Mutating a nanobody against a pentapeptide repeat protein

The target, a pentapeptide repeat-containing protein from Enterococcus villorum, or possibly one domain of it: MVDVRFKNCDLANVNMTKAAIHRTEFINCKLLGTAFPEATIKNVSFKDSLLNLASLGDAKLENVQFVHCLLENADFYHCKFKGISFDQCELNEATFHQTSLKGVDLSTSKFETLSISIEEVKGCQVSTYQALQFSSLLGLIIKE

The starting binder, a nanobody: EVQLVESGGGLVQAGGSLRLSCVASGIPVEREALAWYRQPPGNERDWVATIYKTFPMYADSVKGRFTVSRDNAKNTLYLQMNSLEPEDTATYYCWDMMNLIWGQGTLVTVSS

Computed backbone of the complex, before any changes:
């Protein structure tokens, strides 16, 4: 799909395995449980959208923006990120195993936990509070 | 069978405050992903604020002036609007992101 704008669409549980998605906007869309495994996603924005439980395993994401999105339990397993932003998103329990967050800015977004290891967080930009949240990856115990 | 009913709109002077209510039926507001949108005259609906669980999000244009909250006992979503400006004039809609249900809207007019 190329040069498409989805506004106020229900795309829940849609299967986009190996899809090529270029120059596309998703605005106020329900993408609950939507599957993008092995997709190529380039020059795409997701705005004001619900992506809880979305699956993006093995996807390639280039110049992709998530703005004001709910991404609870979203699965970014083994992705290749190039120019990815999360602006004011809810990312609680999102998974980034085998996906480098180098150069990704999480500071405007919120989560209690991420499913991630210390190798993936190298070069990630975080807020002071988020640095404290990530200290558990070093085995630190945070007193109150 | 989800229904959302907004109220509390009206005419207010610039610098004033107003609280909008959205009474929900068919869903518990506590666990739902709910948002406020507004449609200025002659324009598209614009996102204002979202609340999901205990996490609120705000558009930059309203951050610091508007507060989204809810009362679970009354199954009601609120939008507290402070320091109102004429550009805040719009019809305000409650939106259920999971069921894709809009309310009917409530008109807010801010005069100078």
């Amino acid at each position: 799909m190329v040069d498409v704008r989805f506004k106020n669409c229900d795309l829940a549980n849609v299967n986009m395995t190996k899809a090529a998605i270029h120059r596309t906007e998703f605005i106020n869309c329900k993408l609950l449980g939507t599957a993008f495994p092995e997709a190529t996603i380039k020059n795409v924005s997701f705005k004001d959208s619900l992506l809880n439980l979305a699956s993006l395993g093995d996807a390639k994401l280039e110049n992709v923006q998530f703005v004001h999105c709910l991404l609870e339990n979203a699965d970014f397993y083994h992705c290749k990120f190039k120019g990815i932003s999360f602006d004011q998103c809810e990312l609680n329990e999102a998974t980034f195993h085998q996906t480098s967050l180098k150069g990704v800015d999480l500071s405007t977004s919120k989560f209690e936990t991420l499913s991630i290891s210390i190798e993936e967080v190298k070069g990630c930009q975080v807020s002071t509070y988020q640095a404290l949240q990530f200290s558990s990856l070093l085995g630190l115990i945070i007193k109150e | 069978e989800v229904q959302l009913v907004e109220s509390g709109g009206g005419l207010v002077q610039a610098g004033g405050s107003l609280r909008l209510s959205c009474v929900a039926s068919g869903i518990p507001v506590e666990r739902e992903a709910l948002a406020w949108y507004r449609q200025p005259p002659g324009n598209e609906r614009d996102w204002v604020a979202t609340i999901y669980k205990t996490f609120p999000m705000y558009a930059d244009s309203v951050k610091g002036r508007f507060t989204v909250s809810r009362d679970n006992a009354k199954n009601t979503l609120y939008l507290q609007m402070n320091s109102l400006e004429p550009e805040d004039t719009a019809t305000y809609y409650c939106w259920d992101m999971m069921n894709l249900i809009w309310g009917q809207g409530t008109l807010v007019t801010v005069s100078s």

The site lies on target loops and mixes hydrophobic residues (Leu50, Leu70, Phe111) with charged ones (Asp10, Lys30, Asp48, Glu72, Glu90, Lys110, Glu112). Numbering is sequential along each chain, not by an antibody scheme. All structures and binding outcomes here are computed, not measured. Each trial is compared with the reference, the best design so far.

1. The binder's Ala33, in CDR1, grazes target Leu70. For binding, is p.Ala33Leu one to keep or toss? Prediction: toss; binding worsens. The leucine rests against target Leu50 and Leu70, but other contacts go, including binder Phe55 against target Glu90. The larger side chain may nudge the partners out of register.

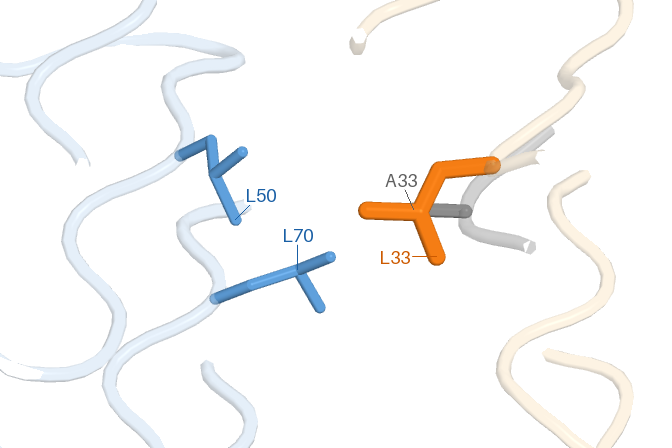
The p.Ala33Leu mutation beside target Leu50 and Leu70, with the old side chain gray, the new one orange and target residues blue. Here and below, any dashes link polar atoms that lie close in one sampled model; the description keeps to bonds found in a majority of the models.

2. Binder Tyr52, in CDR2, hydrogen-bonds to target Asn52 and Glu72 and lies against Leu70. Statement: p.Tyr52Ala would impair recognition. True? Prediction: not true; recognition improves, and this becomes the reference. Alanine retains only the Leu70 contact, while binder Thr50 reaches that leucine and framework Tyr37 gains a hydrogen bond to target Asp48. Removing the ring may let the surfaces settle together, outweighing the lost bonds.

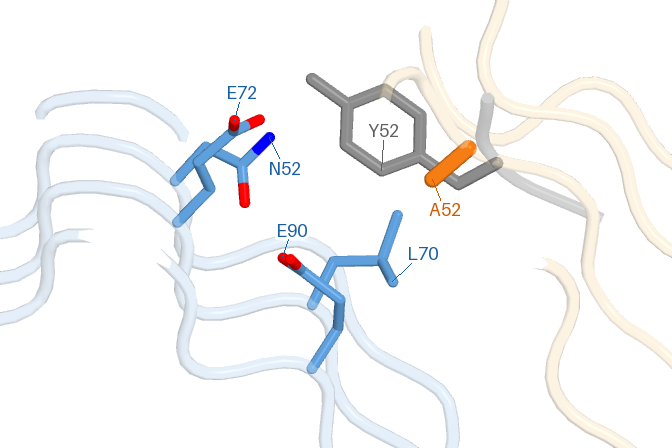
The p.Tyr52Ala mutation with target Asn52, Leu70, Glu72 and Glu90.

3. Binder Leu100, in CDR3, touches target Cys9, Asp10 and Lys30. Is the p.Leu100Phe variant a stronger binder? Prediction: no, it is much weaker. The ring also reaches target Asn8 and Cys29, but binder Trp95 leaves target Asn28 and binder Tyr58 loses its backbone hydrogen bond to target Gln88. The added bulk probably disturbs the wider fit.

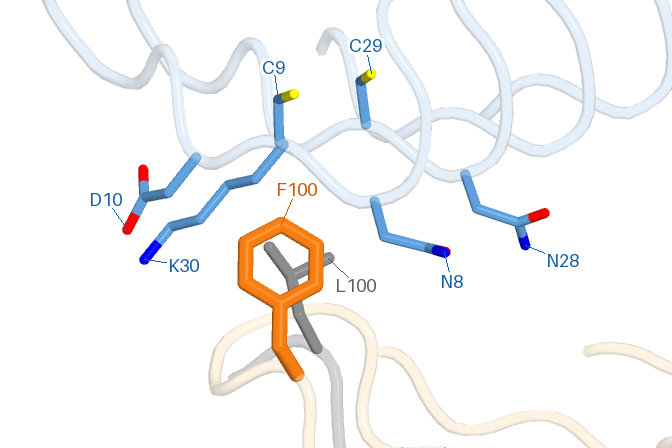
The p.Leu100Phe mutation with target Asn8, Cys9, Asp10, Cys29 and Lys30.

4. In CDR2, Ala52 meets target Leu70, and Phe55 covers target Glu90, Lys110, Phe111 and Glu112. Is binding increased, decreased or unchanged by p.Ala52Leu with p.Phe55Leu? Prediction: greatly decreased. Leu52 gains no new partner, and Leu55 retains only Glu90. Crowding at 52 or lost coverage at 55 could be responsible; the pair does not separate them.

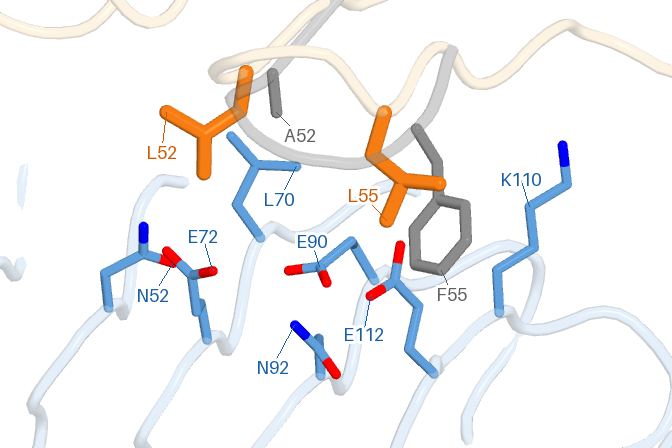
The p.Ala52Leu and p.Phe55Leu mutations near target Leu70, Glu90, Lys110 and Glu112.

5. Also in CDR2, Met57 lies against target Gln88, Cys89 and Lys110, while Ala59 brushes Gln88. Should we keep or toss p.Met57Gln with p.Ala59Asp? Prediction: toss; binding worsens sharply. Gln57 hydrogen-bonds to the target's Cys89 backbone, and Asp59 finds no lasting partner. Losing hydrophobic character at 57 may be costly, but the new charge at 59 could matter too.

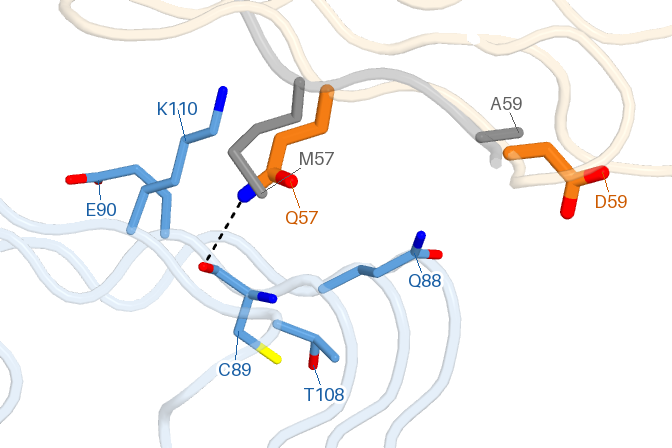
The p.Met57Gln and p.Ala59Asp mutations near target Gln88, Cys89 and Lys110.

6. Binder Pro56, in CDR2, hydrogen-bonds through its backbone to target Lys110. Is it true that p.Pro56Ile would impair recognition? Prediction: not true; recognition improves, giving a new reference. The backbone bond persists, and neighboring Met57 trades target Gln88 for Glu90. Isoleucine adds no contact of its own, so the gain may come from freeing the loop of proline's constraint.

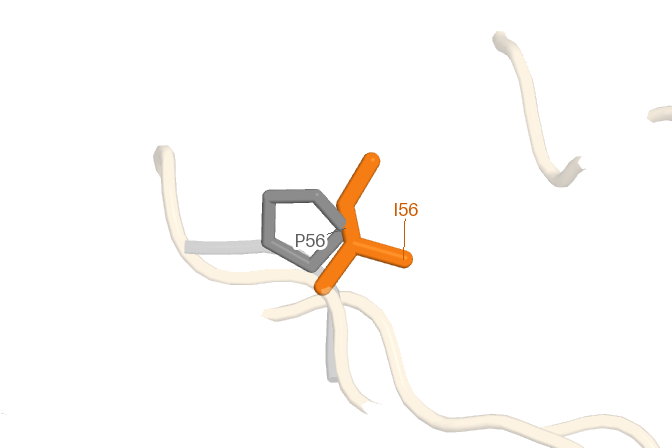
A close-up of p.Pro56Ile, with no target residue near enough to draw.

7. Binder Phe55 now covers target Glu90, Asn92, Lys110, Phe111 and Glu112. Does p.Phe55Glu make a stronger binder? Prediction: no, a weaker one. Glutamate touches just Glu90 and Lys110 and sits near the like charge of Glu112, while binder Lys53 loses its salt bridge to target Glu72. Repulsion and reduced coverage are both plausible causes.

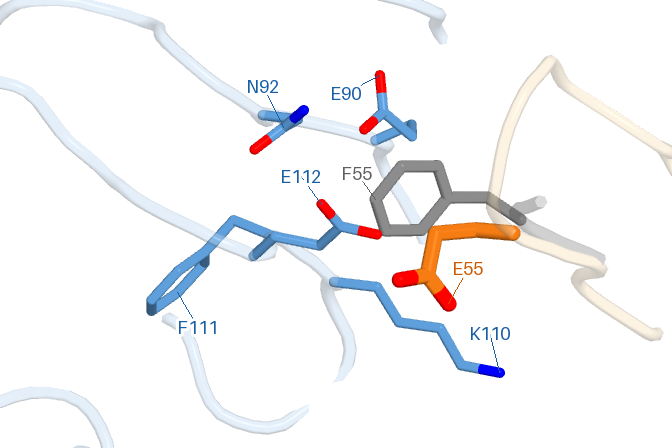
The p.Phe55Glu mutation with target Glu90, Lys110 and Glu112.

8. With Phe55 on that same patch, how would you classify binding after p.Phe55Tyr: increased, decreased or unchanged? Prediction: decreased. Tyrosine keeps target Glu90, Asn92 and Lys110 and hydrogen-bonds to the Glu112 backbone, but leaves Phe111. Accommodating the hydroxyl may shift the ring from its best position.

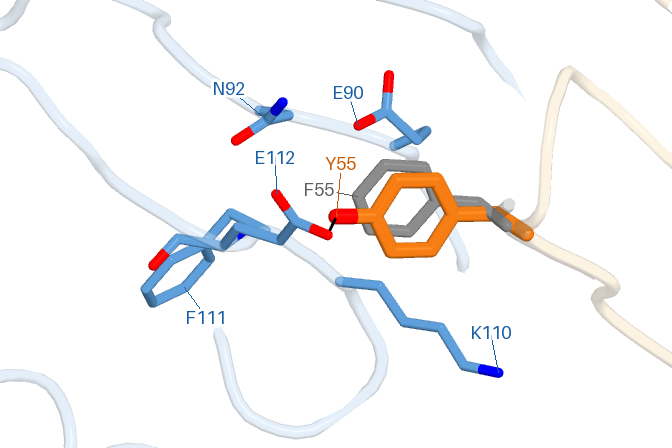
The p.Phe55Tyr mutation with target Glu90, Asn92, Lys110, Phe111 and Glu112.

9. Binder Met97, in CDR3, rests on target Leu70. Keep or toss p.Met97Gln? Prediction: toss; binding worsens greatly. The variant has no reliable modelled position on the target, so its contacts are unknown. Glutamine is similar in size to methionine, which suggests that a polar amide is unwelcome against this leucine.

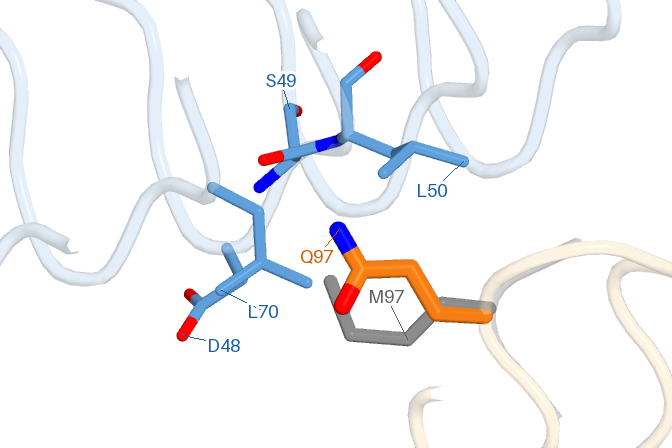
The p.Met97Gln variant overlaid on the reference pose, with target Asp48, Ser49, Leu50 and Leu70.

10. Binder Phe55 still spans the target patch from Glu90 to Glu112. Statement: p.Phe55Asn would impair recognition. True? Prediction: not true; recognition stays about steady, and Phe55 remains. Asparagine touches Lys110 and hydrogen-bonds to Glu90, while binder Thr54 gains a hydrogen bond to target Glu72 and binder Lys53 loses its salt bridge there. The new bonds may offset the lost ring contacts.

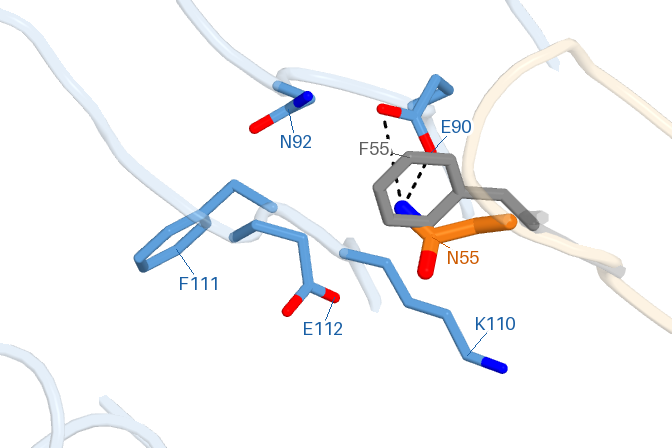
The p.Phe55Asn mutation with target Glu90, Lys110 and Glu112.

11. Binder Ala33 skims target Leu70, and binder Leu100 lies on target Asp10 and Lys30. Is the variant with p.Ala33Ile and p.Leu100Asn a stronger binder? Prediction: no, it is far weaker. Its placement on the target is too uncertain to read contacts from. Bulk at 33 would echo trial 1, but lost hydrophobic contact at 100 could equally contribute.

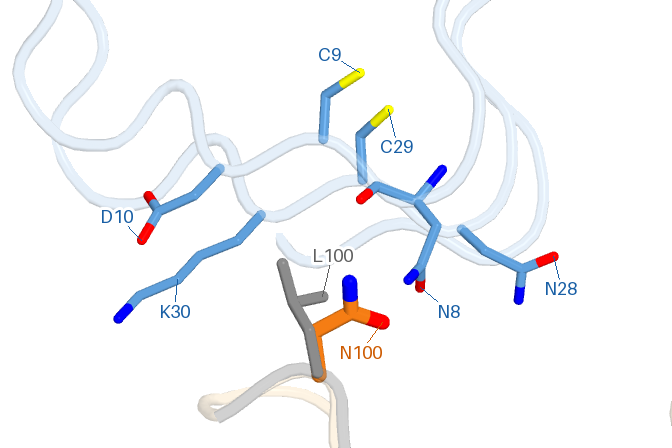
The p.Leu100Asn mutation, with the variant overlaid on the reference pose near target Cys9, Asp10 and Lys30.

12. In CDR2, Thr54 brushes target Glu112, and the Tyr58 backbone hydrogen-bonds to target Gln88. Do p.Thr54Ala and p.Tyr58Leu together leave binding increased, decreased or unchanged? Prediction: essentially unchanged, so neither is carried forward. Ala54 has no consistent target contact, and Leu58 preserves the backbone bond. Neither original side chain seems to contribute much.

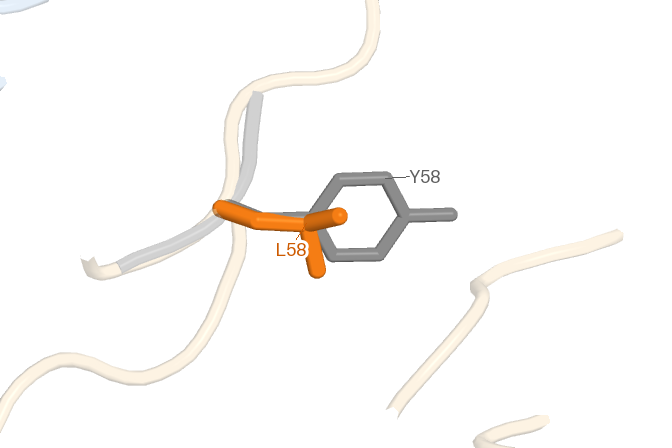
A close-up of p.Tyr58Leu, with no target residue within drawing range.

13. Binder Leu100 touches target Asp10 and Lys30 in a reference that now includes Ile56. On this background, keep or toss p.Leu100Phe? Prediction: toss; binding worsens. The ring adds target Asn8 and Cys9, but binder Tyr37 loses its hold on target Asp48. Again, the extra local contact seems to cost fit elsewhere.

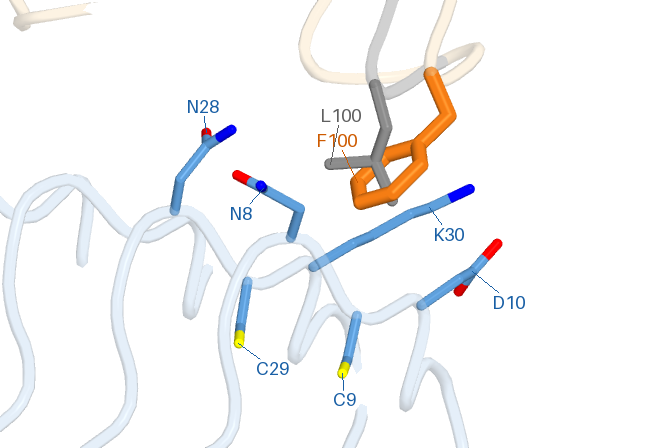
The p.Leu100Phe mutation near target Asn8, Cys9, Asp10 and Lys30.

14. Binder Tyr58 meets target Gln88 through a backbone hydrogen bond. Is it true that p.Tyr58Asn would impair recognition? Prediction: not true; recognition holds roughly steady, and the reference stands. Asparagine makes the same bond, which needs no particular side chain.

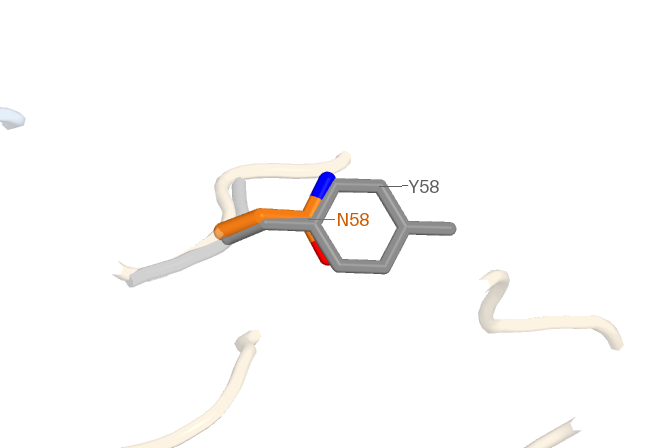
A close-up of p.Tyr58Asn, with no target residue close enough to show.

15. Binder Ile56 has a backbone hydrogen bond to target Lys110. Is the p.Ile56Tyr variant a stronger binder? Prediction: no, it binds about as well, and Ile56 stays. The bond survives and the ring finds no target partner. This fits the idea that the earlier gain comes from removing proline.

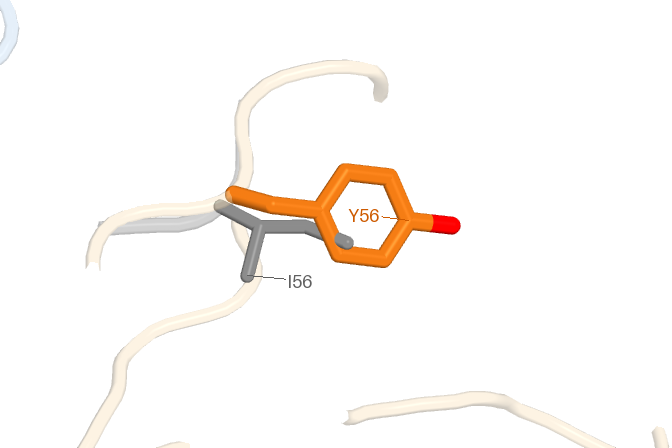
A close-up of p.Ile56Tyr, with no target residue near enough to appear.

16. Binder Tyr58 still has its backbone bond to target Gln88. Is binding increased, decreased or unchanged by p.Tyr58Arg? Prediction: about unchanged, so Tyr58 is retained. Arginine only grazes Gln88, while binder Met97 picks up target Ser49. Even the backbone bond appears dispensable.

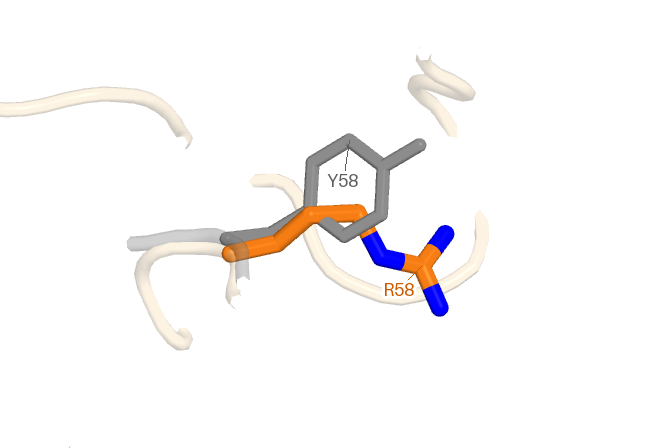
A close-up of p.Tyr58Arg, with no target residue sufficiently close to draw.

17. Binder Ala33 lightly touches target Leu70, and binder Met57 lies on target Cys89, Glu90 and Lys110. Keep or toss p.Ala33Pro with p.Met57Phe? Prediction: keep; binding improves, and both enter the reference. Pro33 still only skims Leu70, while Phe57 holds methionine's partners and adds Gln88. The ring may fill this surface better, or proline may steady CDR1; neither is tested alone.

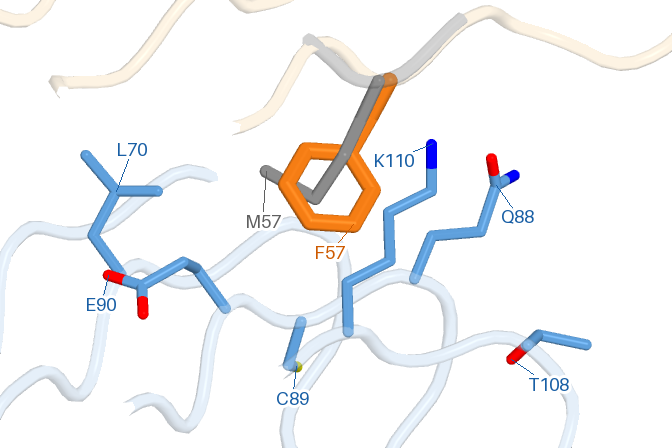
The p.Met57Phe mutation with target Gln88, Cys89, Glu90 and Lys110.

The best design carries p.Ala33Pro, p.Tyr52Ala, p.Pro56Ile and p.Met57Phe. It is predicted to bind far better than the starting nanobody, with a confidently modelled interface.

Its sequence: EVQLVESGGGLVQAGGSLRLSCVASGIPVEREPLAWYRQPPGNERDWVATIAKTFIFYADSVKGRFTVSRDNAKNTLYLQMNSLEPEDTATYYCWDMMNLIWGQGTLVTVSS

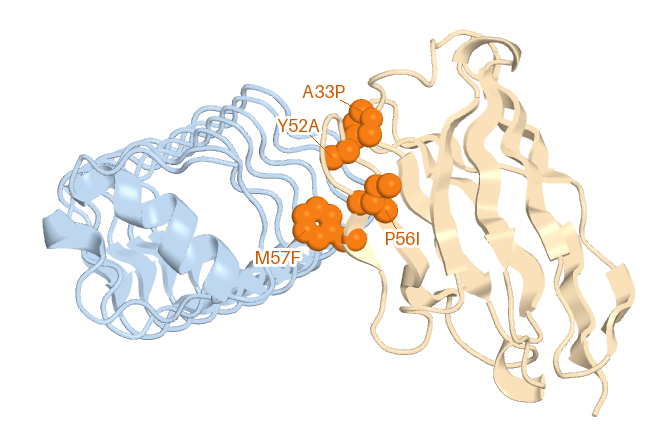
The final complex, with the target pale blue, the binder pale orange and side chains that differ from the start as orange spheres.

What does this target want? The predictions favor hydrophobic cover for its Leu50 and Leu70 from binder Met97, with a small alanine at 52 and a compact residue at 33. They favor binder Leu100 against target Asp10 and Lys30, and phenylalanines at 55 and 57 around target Glu90 and Lys110, although asparagine serves about as well at 55 and Phe57 is supported only together with Pro33. Position 56 contributes through its backbone and does better with isoleucine or tyrosine than with proline, while 58 tolerates varied side chains. Polar contacts complete the modelled interface: binder Tyr37 with target Asn28 and Asp48, binder Lys53 with target Glu72, and the binder's Met98 backbone with target Lys30.

The predictions argue against leucine at 33, tyrosine at 52, glutamate or tyrosine at 55, glutamine at 97 and phenylalanine at 100. On this surface they favor side chains that preserve the overall fit over those that merely add a local contact or hydrogen bond.